# Side-chain preferences of a minibinder against a Haliscomenobacter pRiA4b ORF-3 family protein

A tryptophan on one of the target's helices is the most distinctive residue of this site, offering a broad aromatic face among isoleucines, a phenylalanine and many acidic side chains. The target is a plasmid pRiA4b ORF-3 family protein from Haliscomenobacter, and its partner is a helical minibinder of 63 residues.

Target sequence: MASLQLKVQLEGINPLIWRTFQIDQTETFFDLHEILQIVMGWENAHLFEFQIKERKIGLLPDEEEMWDTDANLEDSESIMLIDLNLQVGDTLRYIYDFGDHWGHLLTVEKITTEETDCPICLGGARNCPPEDCGGAPGYADFLDALKNPNHPQHEEIIDWIEEFDPEDFDMGETNEILQEFNDWRQDLFLEEE

Starting binder sequence: MLRRIYEEAREQLMANPNGTDREIIEELLAAFQEMLEEVKDKRKYFARLLRNSIARAKRLLRR

A model of the two together, with the target as the first chain:
Amino acid sequence: MASLQLKVQLEGINPLIWRTFQIDQTETFFDLHEILQIVMGWENAHLFEFQIKERKIGLLPDEEEMWDTDANLEDSESIMLIDLNLQVGDTLRYIYDFGDHWGHLLTVEKITTEETDCPICLGGARNCPPEDCGGAPGYADFLDALKNPNHPQHEEIIDWIEEFDPEDFDMGETNEILQEFNDWRQDLFLEEE
Amino acid sequence: MLRRIYEEAREQLMANPNGTDREIIEELLAAFQEMLEEVKDKRKYFARLLRNSIARAKRLLRR
């Protein structure tokens, strides 16, 4: 089975917040969402959607909400990456949190013949913004308040976030979580009775 | 054992896709929050699963 190396870039923020990671093409888009949450550092507290050309792939709504949704929404749990025949250079968008509207650009950087049992993070830069900070504009305001001790909101922000370094990214910890995710989903986690 | 308890609670949550039994959803939310307090520093991926279920339960209760 061929593996993909993907680069994810968070839109609307400079300098760029990005990650590179490797996954098997048989991953569903639901699992890609789970992997993106881990590598980016999001808390998986909001809805998501992938956009590829005219296709939208996400979570199908509950039955009560079905008539209220886009009729073209495809089920992320049913579609695998291999179903799209992705090639190097192909891109797709990943939107997380429809209120804050965090857009991510995914780019296929490499296709390998190596099989991988576990997704793995290969690199990255800069910390993920805090959940619910108001999207890219809200994050800019948050950083301004964090950086300036004379800012009216400075003490409030420090108290709220405790410790936050915009430049931190811990790849080792990220890969520990990816391994635990992989073990969990394959029933290899051994808390046997 | 905690994983099995989580999986049973998650199954009950997903069996209420419209949130119509609010008392059950509130009980499930409390259970997920209690489990999260137990595991949050020890089992990083499991803690993420619990936060996800908490978010879904809260969304259902806002309906």

Every structure here is modelled, and every effect on binding is a computed judgement of the predicted interface rather than a measurement.

At the start, the target's Trp184 meets Arg3 and Tyr6 from the binder's first helix and Tyr45, Phe46 and Leu49 from its third. Binder Lys44 and Arg48 lie against target Ile177 and Ile38, respectively. Each mutation is made in the binder, on the best design so far.

## Tyr45 to Gln

The prediction for Tyr45 to Gln is that binding goes down. The tyrosine rests against target Ile38, Glu180, Phe181 and Trp184, and its backbone hydrogen bonds to Glu180. The mutant cannot be placed reliably on the target, plausibly because a smaller, polar amide cannot cover this largely hydrophobic patch. Tyr45 stays.

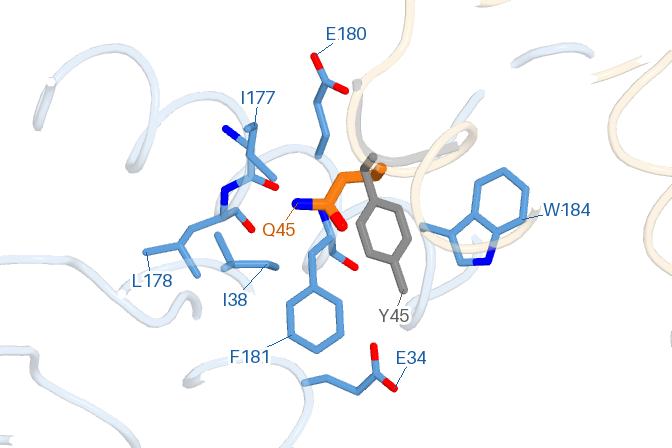
Tyr45 to Gln, overlaid on the earlier pose near target Ile38, Glu180, Phe181 and Trp184, with the old side chain gray, the new one orange and target residues blue. In every panel, a dashed line is a polar contact in that particular model; the discussion ignores those that don't recur across predictions.

## Leu49 to Arg

With Leu49 to Arg in place, the binder is predicted to match the best design so far. Arginine lies against target Trp184 as leucine does, presumably through its aliphatic stem. Elsewhere, binder Asn52 and Arg56 gain hydrogen bonds to the backbone of target Glu43 and Ala45, and binder Arg59 pairs with target Asp132. These additions bring no clear advantage, and leucine is retained.

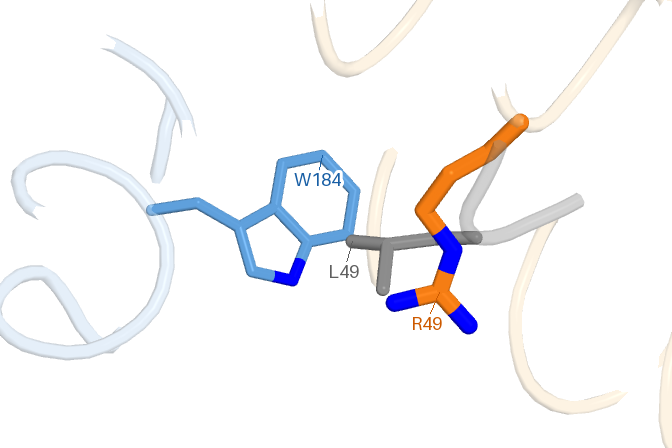
Leu49 to Arg beside target Trp184.

## Met1 to Ser

As long as Met1 to Ser is included, the binder is expected to outbind the best design so far by a wide margin. The methionine, in the N-terminal loop, has no settled partner, whereas serine touches the target's last residue, Glu193. A salt bridge also forms between binder Arg59 and target Asp132. A small polar residue may suit the acidic tail, but the contacts hardly explain so large a gain, since the same bridge accompanies Leu49 to Arg without benefit. Ser1 is carried forward.

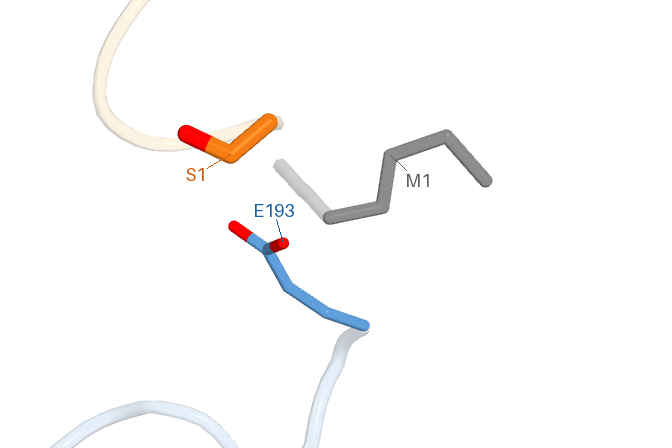
Met1 to Ser beside target Glu193.

## Arg48 to Tyr

For the Arg48 to Tyr mutant, the computed verdict is an improved binder. From the third helix, arginine hydrogen bonds to the backbone of target Gln37 and Trp42 and leans on Ile38 and Ile177. Tyrosine keeps the isoleucine contacts and the bond to Trp42. Binder Met14 now also meets target Ala45, and binder Lys58 pairs with target Glu162. A neutral side chain may sit more comfortably than a charged one beside the isoleucines. Tyr48 joins Ser1 in the best design so far.

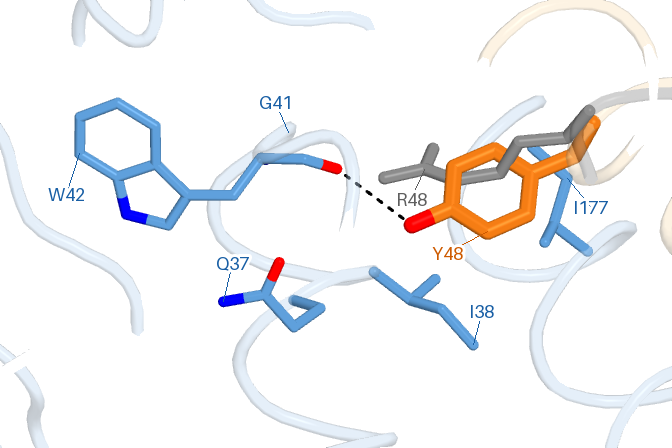
Arg48 to Tyr among target Gln37, Ile38, Trp42 and Ile177.

## Arg62 to Lys

Arg62 to Lys leaves the modelled binder neither more nor less sticky toward the target. Near the end of the third helix, arginine rests on target Trp160, while lysine instead hydrogen bonds to the backbone of target Asp159. The charge is conserved and the exchange seems an even one, so Arg62 remains.

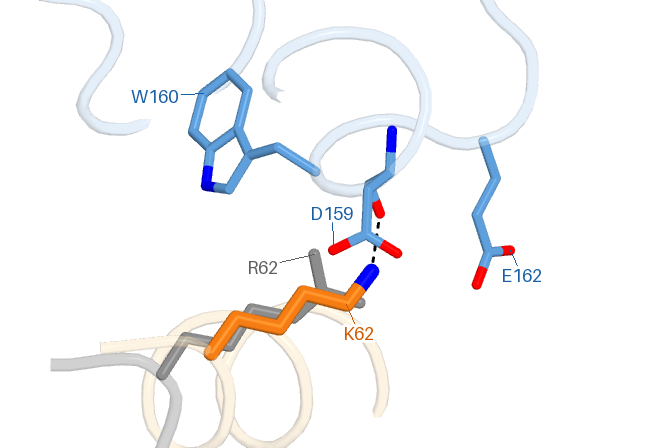
Arg62 to Lys near target Asp159, Trp160 and Glu162.

## Glu7 to Tyr

In the Glu7 to Tyr mutant, the binder's predicted hold on the target is essentially unchanged. The glutamate, on the first helix, only grazes target Trp184, whereas tyrosine both lies against it and hydrogen bonds to it. Perhaps the tryptophan is already so well covered that another ring adds little. The mutation is not kept.

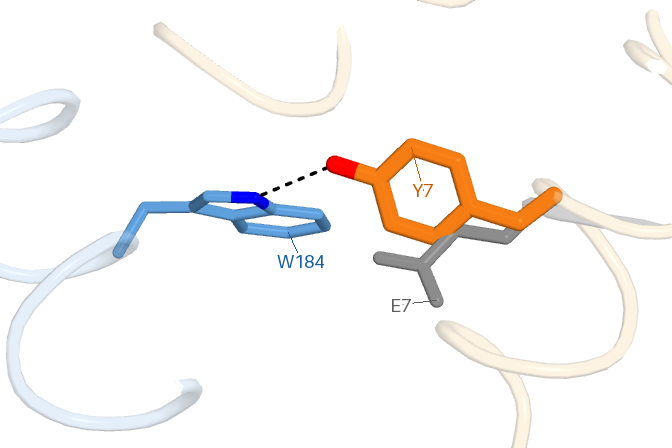
Glu7 to Tyr beside target Trp184.

## Asn52 to Arg

The computed call for Asn52 to Arg is that binding falls sharply. Both side chains reach from the third helix to the target's loop residue Glu43, so the contacts do not explain the loss. Arginine forms no salt bridge with that glutamate, and may be too bulky to fit well beside the loop. Asn52 stays.

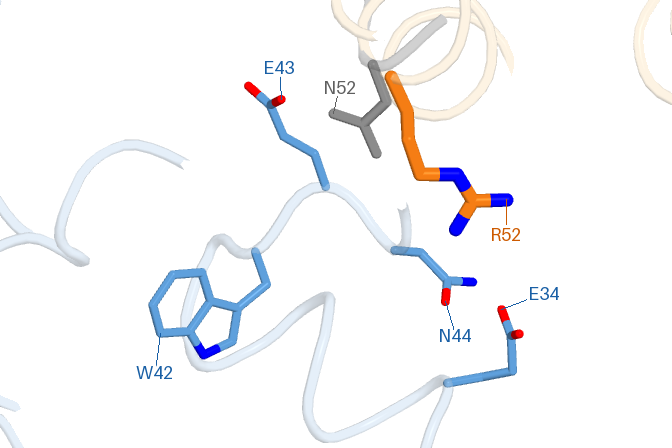
Asn52 to Arg near target Glu34, Trp42, Glu43 and Asn44.

## Phe46 to His

With Phe46 to His in place, the binder is predicted to fall far short of the best design so far. Phenylalanine sits against target Trp184, but histidine scarcely reaches it. Binder Arg3 also loses its hydrogen bond to the tryptophan's backbone, and binder Leu49 loses its packing there. The smaller, more polar ring seems to loosen the whole cluster, and Phe46 is retained.

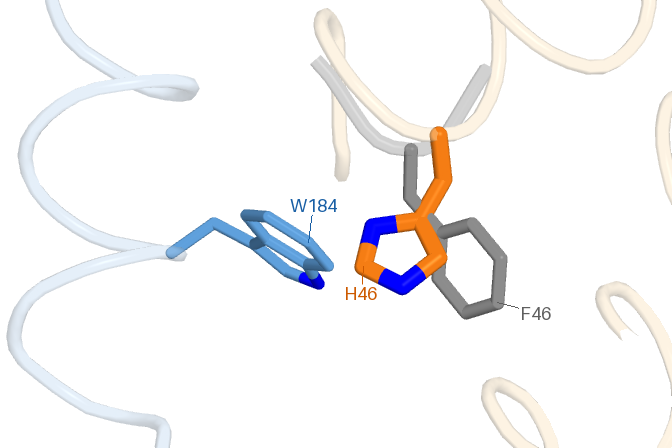
Phe46 to His beside target Trp184.

## Lys44 to Ser

When it carries Lys44 to Ser, the binder is expected to bind much more weakly than the best design so far. At the start of the third helix, lysine lies along target Glu176 and Glu180, forming a salt bridge with the former and a hydrogen bond from its backbone to the latter. Serine makes no lasting contact, and the binder adopts a different pose. This position may therefore help to orient the helix on the target. Serine is set aside.

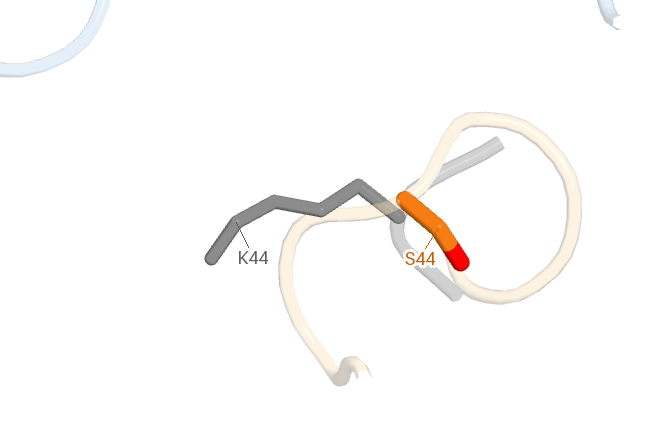
Lys44 to Ser, with the earlier binder overlaid on the new pose and no target residue near enough to be drawn.

## Lys44 to Pro

The Lys44 to Pro mutant is predicted to be an improved binder. Proline gives up the lysine's salt bridge and backbone hydrogen bond, but fits against target Glu176, Ile177 and Glu180. That last glutamate gains packing and a salt bridge from binder Arg43, plus a hydrogen bond from the backbone of binder Phe46, although binder Met14 leaves target Ala45.

Proline is often favorable at the beginning of a helix, where its ring restricts the backbone without breaking helical hydrogen bonds. Taken with the serine result, this suggests that position 44 needs packing, perhaps aided by rigidity, more than charge. Pro44 is carried forward with Ser1 and Tyr48.

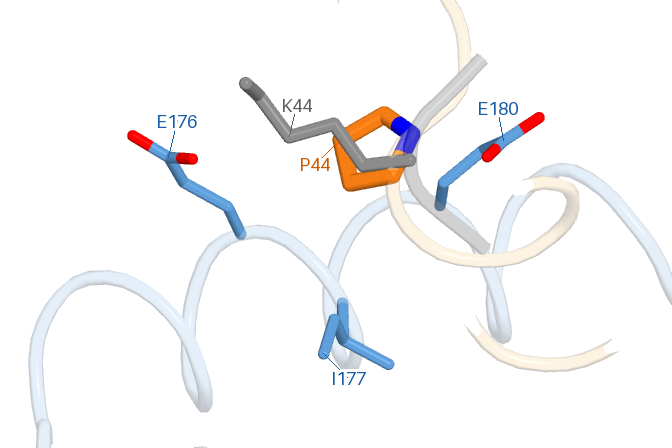
Lys44 to Pro beside target Glu176, Ile177 and Glu180.

## Leu49 to Phe

Leu49 to Phe renders the modelled binder far less sticky toward the target. Leucine touches target Trp184, while the mutant yields no dependable pose from which to read contacts. Since flexible arginine is tolerated here in the starting design, the likely difficulty is the width and rigidity of the ring. Leu49 stays.

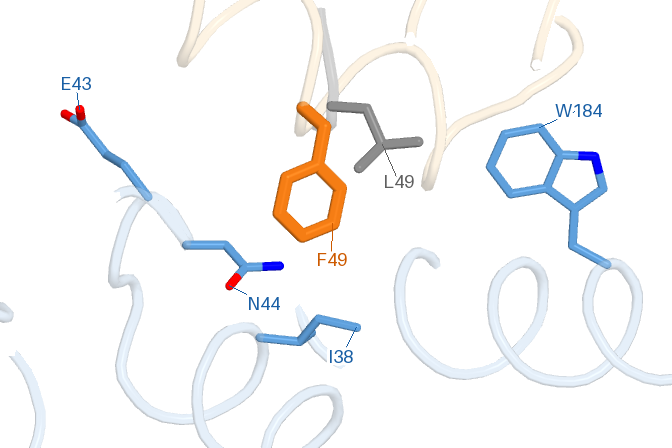
Leu49 to Phe among target Ile38, Glu43, Asn44 and Trp184.

## Tyr48 to Trp

In the Tyr48 to Trp mutant, the computed hold on the target is about the same. In the best design so far, tyrosine hydrogen bonds to the backbone of target Gln37 and Trp42 and contacts Ile38 and Ile177. Tryptophan loses those bonds but lies against Gln37 and both isoleucines. The position appears to have room for a larger ring, though Tyr48 is kept.

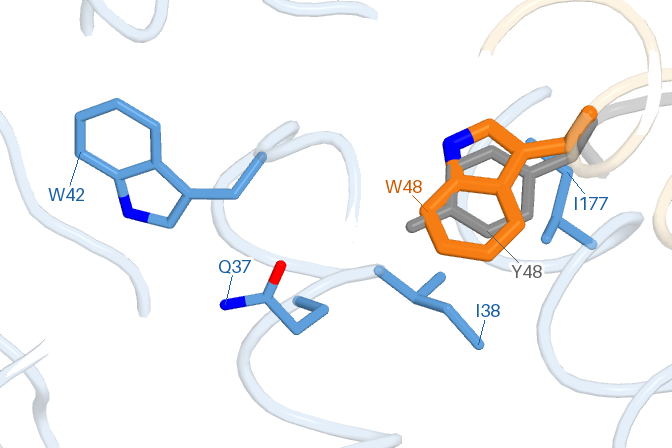
Tyr48 to Trp among target Gln37, Ile38, Trp42 and Ile177.

## Arg62 to Lys alongside Pro44

The prediction for Arg62 to Lys, now with Pro44 present, is that binding stays flat. Lysine again trades contact with target Trp160 for a hydrogen bond to the Asp159 backbone, this time adding a salt bridge to target Glu162. Binder Met14 also regains target Ala45. Either basic residue seems adequate at this end of the helix, and Arg62 remains.

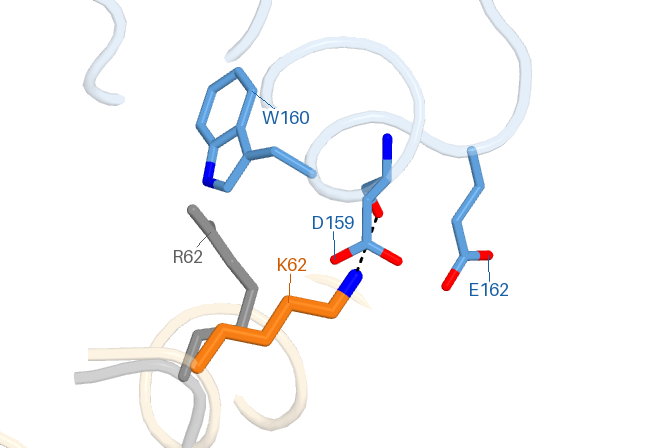
Arg62 to Lys beside target Asp159, Trp160 and Glu162.

## Tyr48 to Asn

With Tyr48 to Asn in place, the binder appears to match the best design so far in predicted affinity. Of the tyrosine's contacts, asparagine keeps only target Ile177. Neither the ring nor its hydrogen bonds seem essential, so the earlier gain may owe more to removing arginine, although that comparison is made without Pro44. Tyr48 is retained.

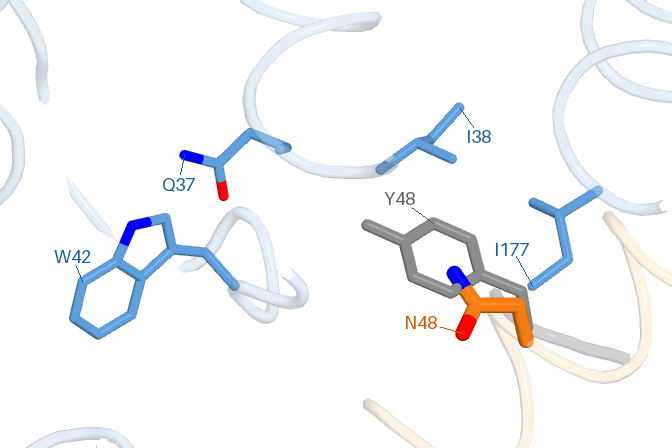
Tyr48 to Asn among target Gln37, Ile38, Trp42 and Ile177.

## Arg3 to Leu

As long as Arg3 to Leu is included, the binder is expected to underperform the best design so far. From the first helix, arginine lies across target Trp184 and Leu188 and hydrogen bonds to the tryptophan's backbone. Leucine keeps only the packing against Trp184, and binder Leu49 loses touch with that residue. Arginine's reach and polar tip probably both contribute, and it stays.

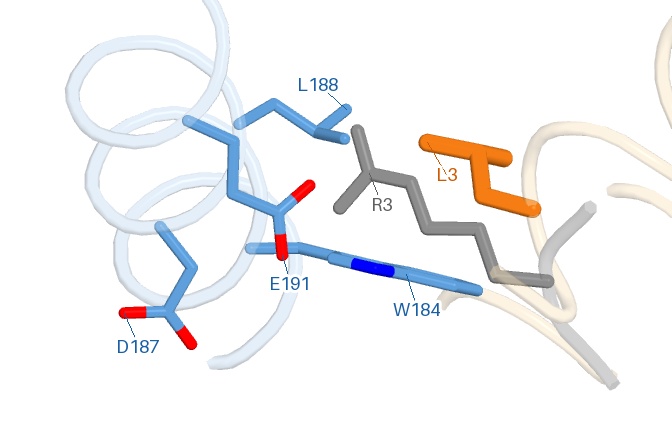
Arg3 to Leu near target Trp184, Asp187, Leu188 and Glu191.

## Tyr45 to Val

For Tyr45 to Val, the computed verdict is a severely impaired binder. The tyrosine now spans target Ile38, Ile177, Glu180, Phe181 and Trp184, and with valine no trustworthy placement emerges. Valine is hydrophobic but short, and its branching is less favorable in a helix, which suggests that hydrophobicity alone is insufficient. The mutation is dropped.

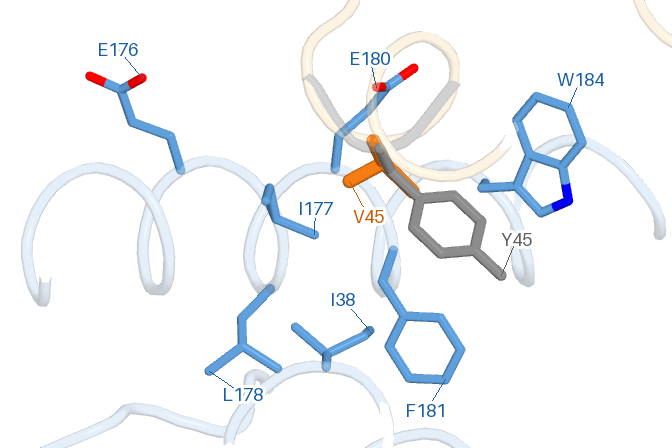
Tyr45 to Val, overlaid on the earlier pose near target Ile38, Ile177, Glu180, Phe181 and Trp184.

## Tyr45 to Glu

Tyr45 to Glu is predicted to make the binder much less sticky toward the target. The ring that bridges the hydrophobic patch is gone, and the pose is again uncertain. Repulsion from target Glu180 may contribute, but the loss shared by glutamine, valine and glutamate is that of a large aromatic surface. Tyr45 is kept.

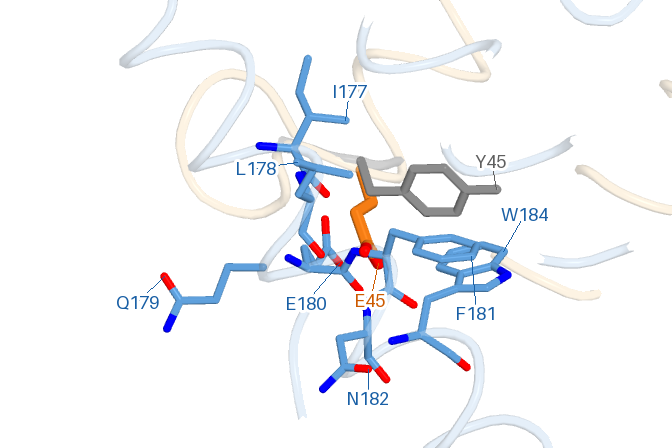
Tyr45 to Glu, overlaid on the earlier pose near target Ile177, Glu180, Phe181 and Trp184.

## The resulting design and the target's preferences

The best design overall combines Met1 to Ser, Lys44 to Pro and Arg48 to Tyr. It is predicted to bind far better than the start, and its interface is modelled with confidence.

Final binder sequence: SLRRIYEEAREQLMANPNGTDREIIEELLAAFQEMLEEVKDKRPYFAYLLRNSIARAKRLLRR

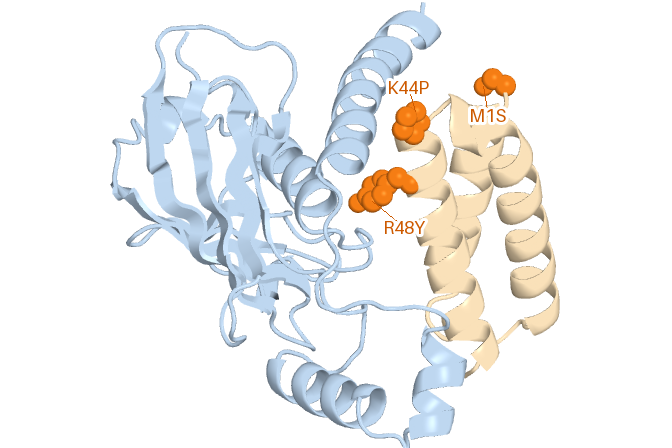
The whole final complex, with the target pale blue, the binder pale orange and the side chains that differ from the start as orange spheres.

The predictions favor a binder that covers the target's Ile38, Ile177, Phe181 and Trp184 while engaging Glu180. On the binder, this calls for a large aromatic tyrosine at position 45, a nonpolar phenylalanine at 46 and a long, hydrogen-bonding arginine at 3. Position 44 needs to pack against the target helix, with proline the best residue tried. Leucine or flexible arginine suits position 49, compact asparagine suits 52, and serine is preferred to methionine at 1. Position 48 accepts neutral side chains of quite different sizes, and 62 takes either arginine or lysine.

The predictions disfavor smaller, nonaromatic residues at binder position 45, histidine at 46, serine at 44, leucine at 3, phenylalanine at 49, and arginine at 48 or 52. Acidic as this target is, added positive charge brings no predicted gain where it is tried, and the favored designs are those that preserve the close fit around its tryptophan and the adjoining hydrophobic patch.